Side-chain recognition between a minibinder and Na(+)-translocating NADH-quinone reductase subunit F

A protein surface rich in lysine and arginine poses a chemical problem: its charges are already well solvated, and a binder must repay the cost of any water it displaces. The site considered here, on subunit F of the Na(+)-translocating NADH-quinone reductase, mixes such basic residues with nonpolar side chains and loop backbone. Its partner is a helical minibinder of 91 residues. All complexes described are computed models, and all outcomes are predictions rather than measurements.

Target sequence: MKELTLVTKLGESHEVIIEKNMTIVKLAKKNKIQWGHACERGICAQCRTKVLEGAEFLNEVTKEEKLRLKKAERQDHYRLGCQIQVQEEGPVRLWHVPY

Starting binder sequence: GELRRAFNRLRRALERRLSQDMVNEFENAYDAAMEALEDEDEEDFPSPEEMIEMMRENTDILIEMAGYSEELERHKRRFMRLFRRRMRRHR

Predicted structure:
């Protein structure tokens, strides 16, 4: 069942199989999808990701994301791909939007 | 201010060694910290000590990617000293 769509920064859409307990950066890497990152610890923000659909199926915003992303960015549905995990099955669309 | 000047010196030193994307990210991190400092009503915002630790880790990552140098370490030490002072004083 493919319920997750990853849109690269260049606009290419990829449908992938959801794997629980795996961050979006790791999932993109496993599926050979380019998703920018460096630290995978929520510090460098090269994995900045916009949630286009399905925020309710994702883990809650992490402390790392609250520290690193401006309040306005969080309100505009930006998260960090190294922190996002799908926790429930459902339609999710994510877009890689680095700075 | 003194802090902003220290930030700019470190940023410029990093610009000579890092991609523009990484420098933009660093500038955004600094701006986010300054903006959070001015938002006194946010109850869930991390403590000054958490902000200090995040900034220290961010600068350590950037210096590791840029390559160690005595110049970068001097700029980092001055920036972090002033950043810590600002976070702890602003309550």
């Amino acid at each position: 069942m493919k319920e997750l769509t990853l849109v690269t920064k260049l606009g290419e859409s990829h449908e992938v199989i959801i794997e629980k307990n795996m961050t979006i950066v790791k999932l993109a890497k496993k599926n050979k999808i380019q998703w920018g990152h460096a630290c995978e610890r929520g510090i460098c923000a090269q994995c900045r990701t916009k949630v286009l659909e399905g925020a309710e199926f994702l883990n809650e915003v992490t402390k790392e994301e609250k520290l690193r992303l401006k309040k306005a960015e969080r309100q505009d549905h930006y998260r960090l791909g190294c922190q996002i995990q799908v926790q429930e099955e459902g339609p999710v669309r994510l877009w890689h939007v680095p700075y | 201010g003194e802090l902003r000047r220290a930030f700019n010196r470190l940023r410029r030193a990093l610009e000579r060694r890092l991609s523009q994307d990484m420098v933009n990210e660093f500038e955004n991190a600094y701006d986010a910290a300054m903006e959070a400092l001015e938002d006194e009503d946010e109850e869930d915002f991390p403590s000054p000590e958490e902000m200090i630790e995040m900034m220290r880790e961010n600068t350590d990552i950037l210096i590791e990617m840029a390559g160690y140098s005595e110049e970068l370490e001097r700029h980092k030490r001055r920036f972090m000293r002033l950043f810590r002072r600002r976070m702890r004083r602003h309550r």

Each variant is made from, and compared with, the working design, meaning the best design so far. Substitutions are always in the binder.

E57Y replaces a helix 3 glutamate that forms a salt bridge with target R41 and rests against target I43. The substitution probably impairs binding. The variant cannot be placed reliably on the target, so its contacts offer no explanation, although an aromatic ring may simply be too bulky here. E57 stays.

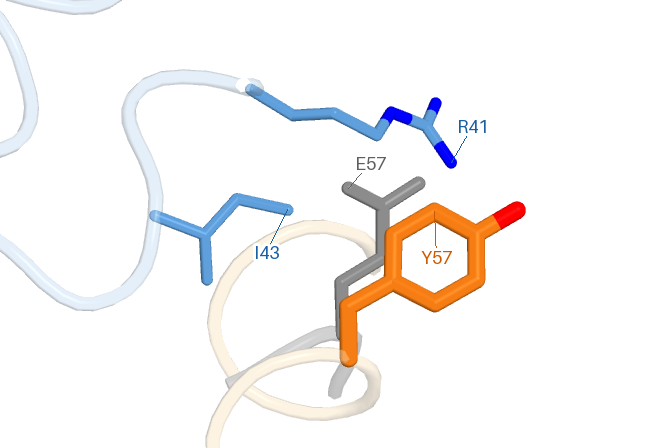
E57Y beside target R41 and I43, with the old side chain in gray, the new one in orange and target residues in blue. Here and below, any dashes link polar atoms that lie close in one sampled model; some don't hold up in repeat predictions, and the text doesn't count them.

N24M alters a helix 2 asparagine that only grazes target Y99. Relative to the working design, the modelled interaction is neither stronger nor weaker. Methionine does lie against the Y99 ring, but the added nonpolar contact seems to be worth little, and the substitution is not kept.

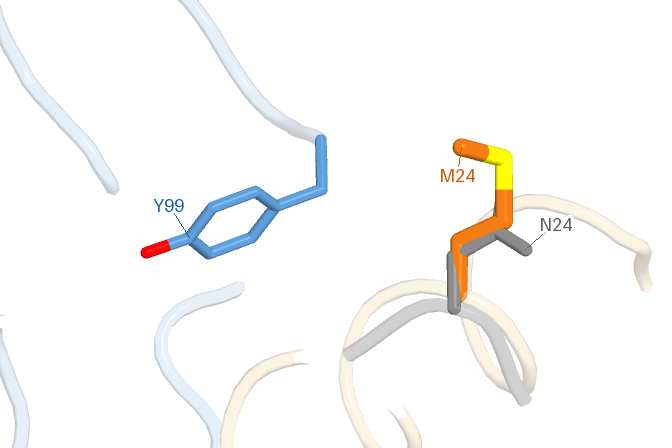
N24M beside target Y99.

E25A shortens a helix 2 glutamate that touches target C44, A45, R68 and Y99, making both a salt bridge and a backbone hydrogen bond with R68. The variant shows a large gain in predicted affinity. Alanine keeps the backbone bond and the Y99 contact. Elsewhere, binder D21 pairs with target K9 and binder N24 bonds to the Y99 backbone, while binder N58 loses its bond to the backbone of target I43. A plausible reading is that confining a carboxylate here costs more than its salt bridge repays, and a methyl group lets the helix settle. This becomes the working design.

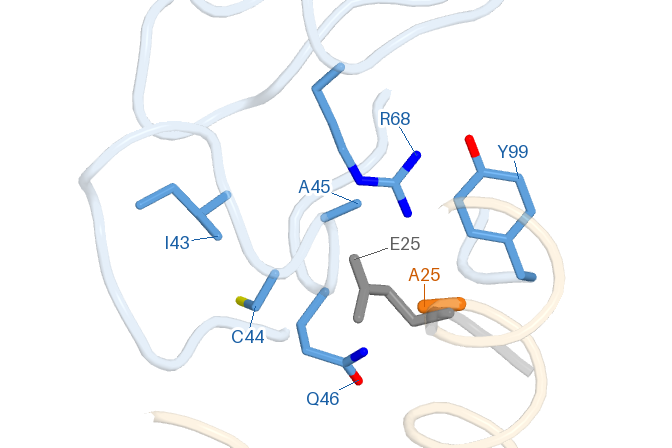
E25A among target I43, C44, A45, Q46, R68 and Y99.

N24E replaces the asparagine that now lies against target Y99 and hydrogen bonds to its backbone. The change is expected to impair binding. Glutamate still touches Y99 but loses the bond, perhaps because it is longer and has no hydrogen to donate. N24 is retained.

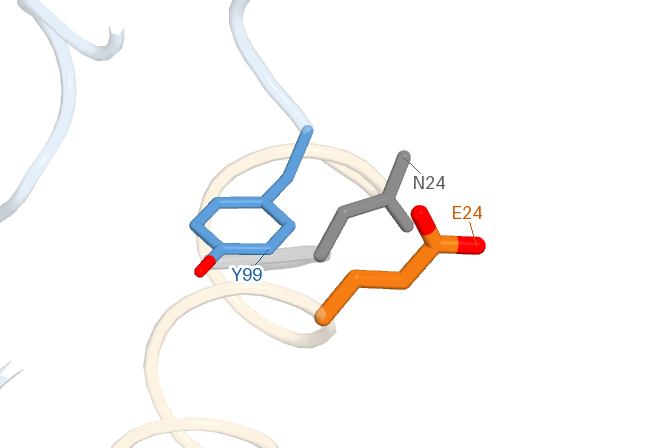
N24E beside target Y99.

A25D+E57D+I61E+Y68N changes four positions together. Binder A25 meets target R68 and Y99, E57 meets target R41 and I43, and I61 in helix 3 covers target C39 and I43; the binder's loop residue Y68 has no lasting contact. The computed interaction is far weaker than that of the working design. D25 reaches target C44 and A45 and pairs with R68, D57 loses R41, E61 trades I43 for a salt bridge to R41, and N68 remains unengaged. Binder D21 and N24 lose their links to target K9 and Y99. Returning a carboxylate to position 25 and stripping nonpolar cover from I43 may both hurt, but their effects cannot be separated. None of the four is kept.

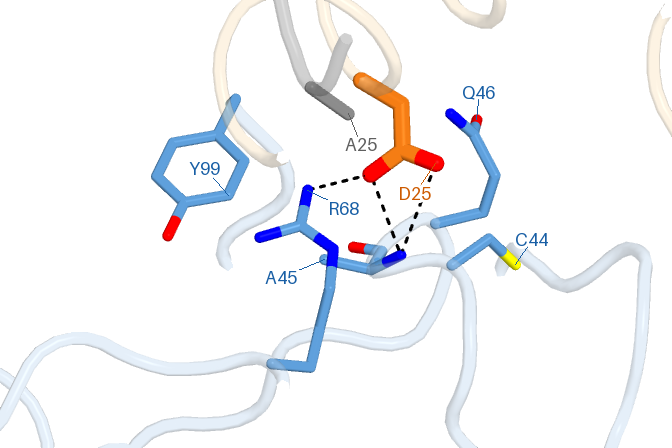
A25D among target C44, A45, Q46, R68 and Y99.

E35W exchanges a helix 2 glutamate that lies along target K70 and pairs with its charge. The result is a loss of predicted affinity. Tryptophan finds no stable partner, and the binder shifts, gaining contacts with target C44, K66 and L67 while its D21 and N24 let go of target K9 and Y99. The ion pair may help hold the helix in register, and E35 stays.

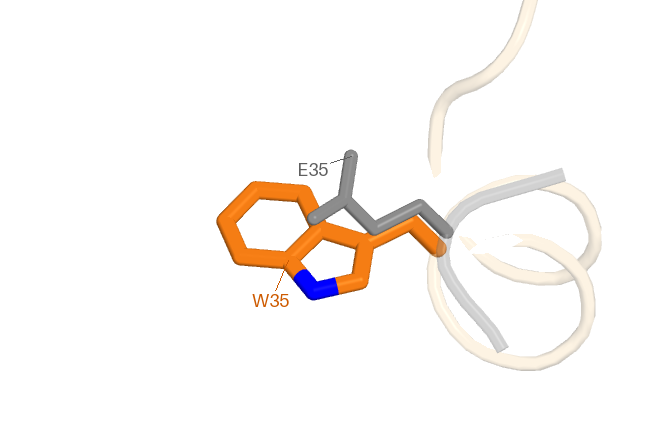
E35W, with the old binder laid onto the new pose and no target residue near enough to draw.

E50K reverses the charge of a helix 3 residue that forms a salt bridge with target K63. It probably makes no difference to binding. Lysine gives up the bridge and merely brushes target L67, which suggests that this ion pair contributes little, as is common for charges exposed to water. The working design is unchanged.

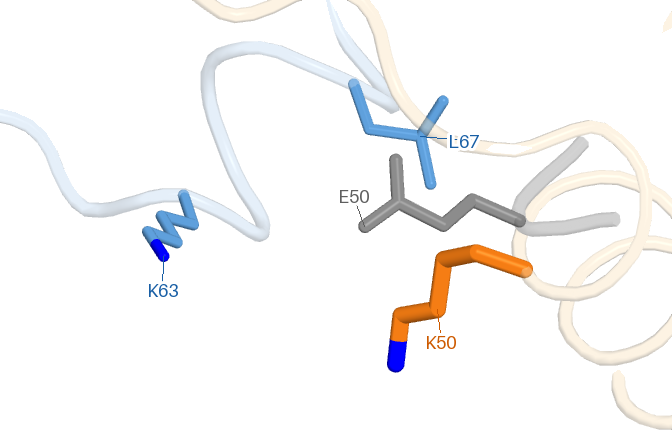
E50K beside target K63 and L67.

N24Q adds a methylene group to the asparagine bonded to the backbone of target Y99. Relative to the working design, the predicted interaction is weaker. Glutamine touches Y99 without forming the bond. Since the neutral amide fares like glutamate, excess length is a likelier cause than charge; methionine was tolerated in a design that had no such bond to lose. N24 again stays.

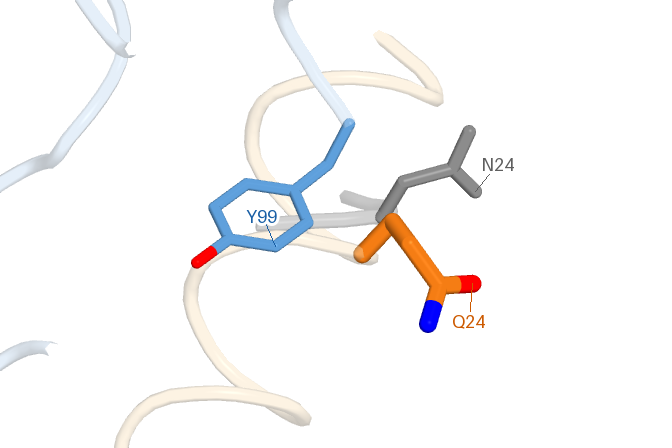
N24Q beside target Y99.

N58H puts an imidazole ring in place of a helix 3 asparagine resting on target I43. Predicted affinity is about level. Histidine bonds to the I43 backbone and also reaches target C44 and R68, and other binder residues pick up target E64 and E73. However, binder A25 and N28 lose their hydrogen bonds to R68, and binder E35 its salt bridge. Gains and losses appear to cancel, and the variant is set aside.

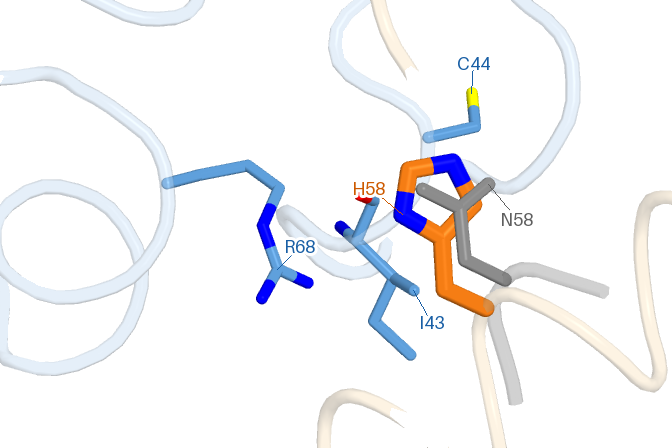
N58H beside target I43, C44 and R68.

A32K lengthens a helix 2 alanine that lightly touches target R68 and K70. This probably impairs binding severely. No dependable bound arrangement emerges, so the reason can only be inferred: a long cationic side chain would both crowd and repel this basic stretch of the target. A32 is retained.

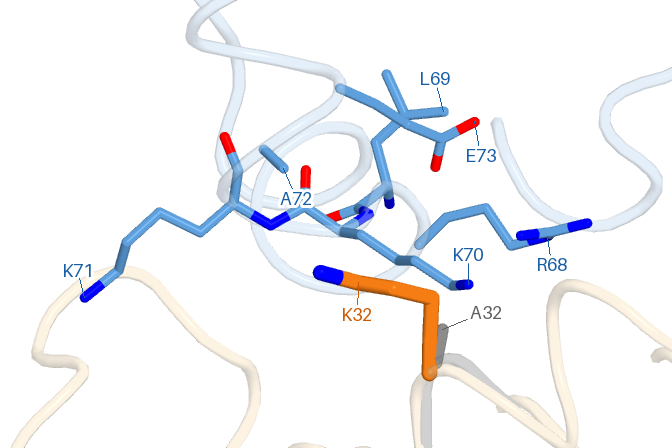
A32K laid onto the earlier design's pose, beside target residues R68 through E73.

E50D shortens the glutamate paired with target K63 while keeping its charge. The modelled interaction is stronger than that of the working design. Aspartate preserves the salt bridge and also settles against target L67. Because lysine was tolerated here, the benefit more likely comes from the closer fit than from charge. E50D is carried forward alongside E25A.

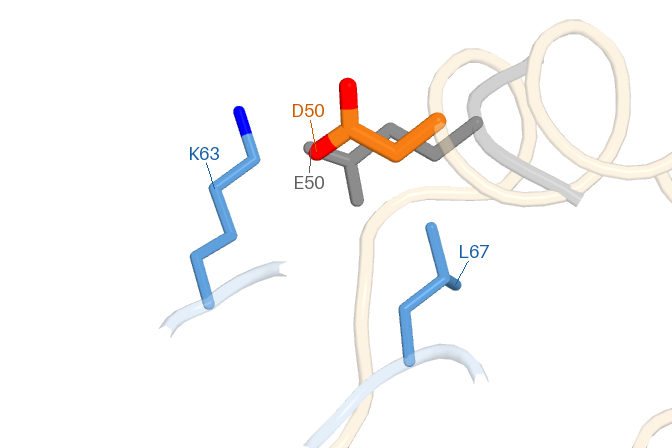
E50D beside target K63 and L67.

D21S+D39E+F45L+M51F spans much of the binding face. D21 in helix 2 pairs with target K9 and touches target P98, loop residue D39 skims target K71, loop residue F45 has no persistent contact, and M51 in helix 3 just reaches target L67. The variant brings a gain in predicted affinity. S21 hydrogen bonds to target Q46 and the Y99 backbone, E39 forms a salt bridge with K71, F51 presses on L67, and L45 stays unengaged. Binder P46 and D50 add contacts with target K66 and K63 respectively, while binder N24 loses its bond to Y99. Longer reach, fuller nonpolar cover and new hydrogen bonds could each contribute, but none is tested alone. All four substitutions enter the working design.

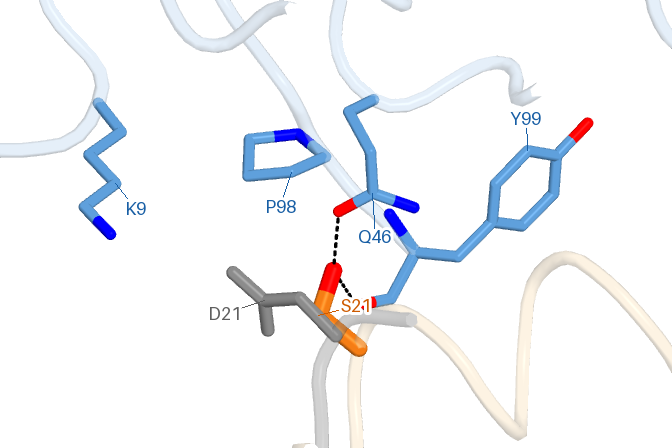
D21S among target K9, Q46, P98 and Y99.

E57Q neutralizes the glutamate that pairs with target R41 and lies on target I43. Binding is expected to be essentially unaffected. Glutamine hydrogen bonds to R41 and keeps the I43 contact, though binder I61 slips off target C39. Taken with the tyrosine variant, this suggests that size and polarity matter more here than formal charge. E57 remains.

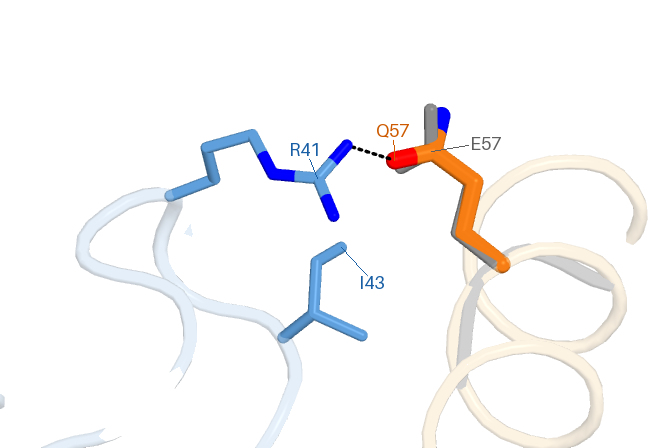
E57Q beside target R41 and I43.

P46D replaces a loop proline nestled against target K63, K66 and L67. Relative to the working design, the computed interaction is weaker. Despite the nearby lysines, aspartate makes no lasting contact. Binder D31 takes over the salt bridge to target K70 from E35, and packing by binder A32 and D50 loosens. Proline probably supplies a nonpolar surface and a loop shape that a complementary charge cannot replace, and it is kept.

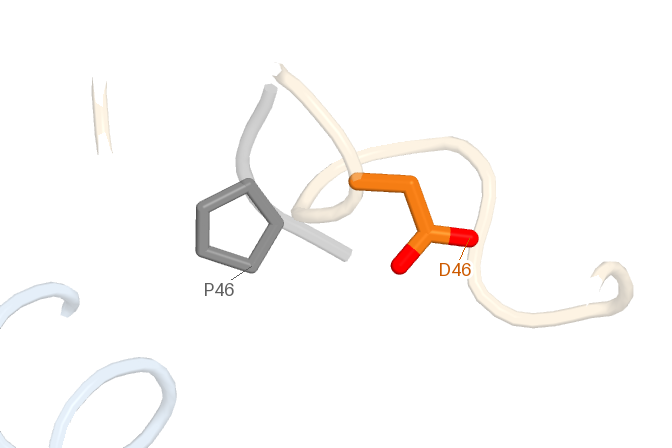
P46D, with the old binder laid onto the new pose and no target residue near enough to draw.

S21N enlarges the serine that hydrogen bonds to target Q46 and the backbone of target Y99. Predicted affinity is roughly at parity. Asparagine keeps only the Q46 bond, and binder I61 loses touch with target C39, so neither lost contact seems essential. The working design keeps S21.

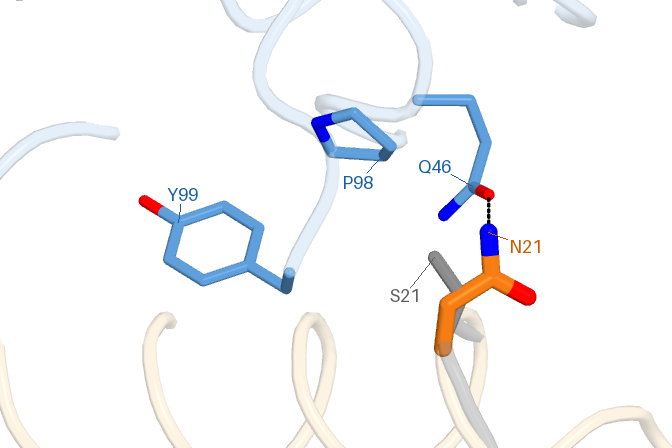
S21N beside target Q46, P98 and Y99.

N28W replaces a helix 2 asparagine that hydrogen bonds to target R68 and Y99 and sits against the latter. The substitution probably impairs binding. Tryptophan spreads over target K70, E73 and Y99 but makes neither bond, while binder E35 loses K70 and binder I61 loses target C39. The broader contact apparently fails to repay the polar interactions it displaces, and N28 stays.

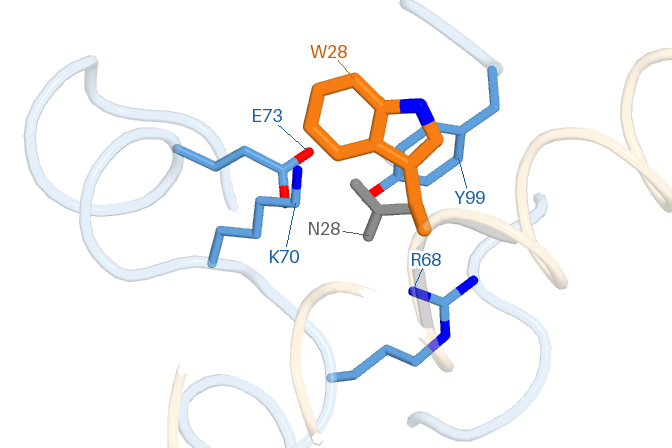
N28W among target R68, K70, E73 and Y99.

The best design of the series is therefore D21S+E25A+D39E+F45L+E50D+M51F, which is predicted to bind far better than the starting binder.

Final binder sequence: GELRRAFNRLRRALERRLSQSMVNAFENAYDAAMEALEEEDEEDLPSPEDFIEMMRENTDILIEMAGYSEELERHKRRFMRLFRRRMRRHR

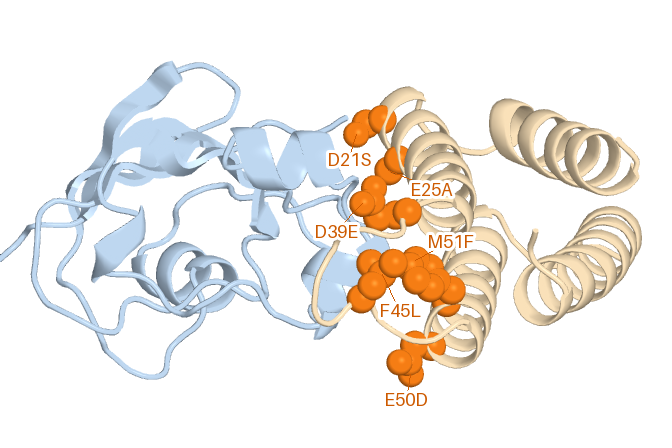
The whole final complex, with the target in pale blue, the binder in pale orange and side chains that differ from the start as orange spheres.

Along binder helix 2, the predictions favor small side chains where the target comes close. Alanine is preferred at 25, against target R68 and Y99, and at 32, beside target K70. Compact hydrogen-bonding groups suit the positions around target Q46 and Y99: serine or asparagine at 21, and asparagine at 24 and 28. Glutamate at 35 pairs with target K70, and glutamates at 39 and 42 meet target K71 and R74, although the separate worth of those two is untested.

In the loop and helix 3, the favored design covers target L67 with P46, F51 and M54, and target I43 with E57, N58 and I61. Aspartate is the best residue tried at 50, and either glutamate or glutamine serves at 57. The predictions argue against a carboxylate at 25 or 46, lysine at 32, longer polar residues at 24, and large aromatic rings at 28, 35 or 57. Basic as this site is, they reward an acidic side chain only where its size and reach also fit.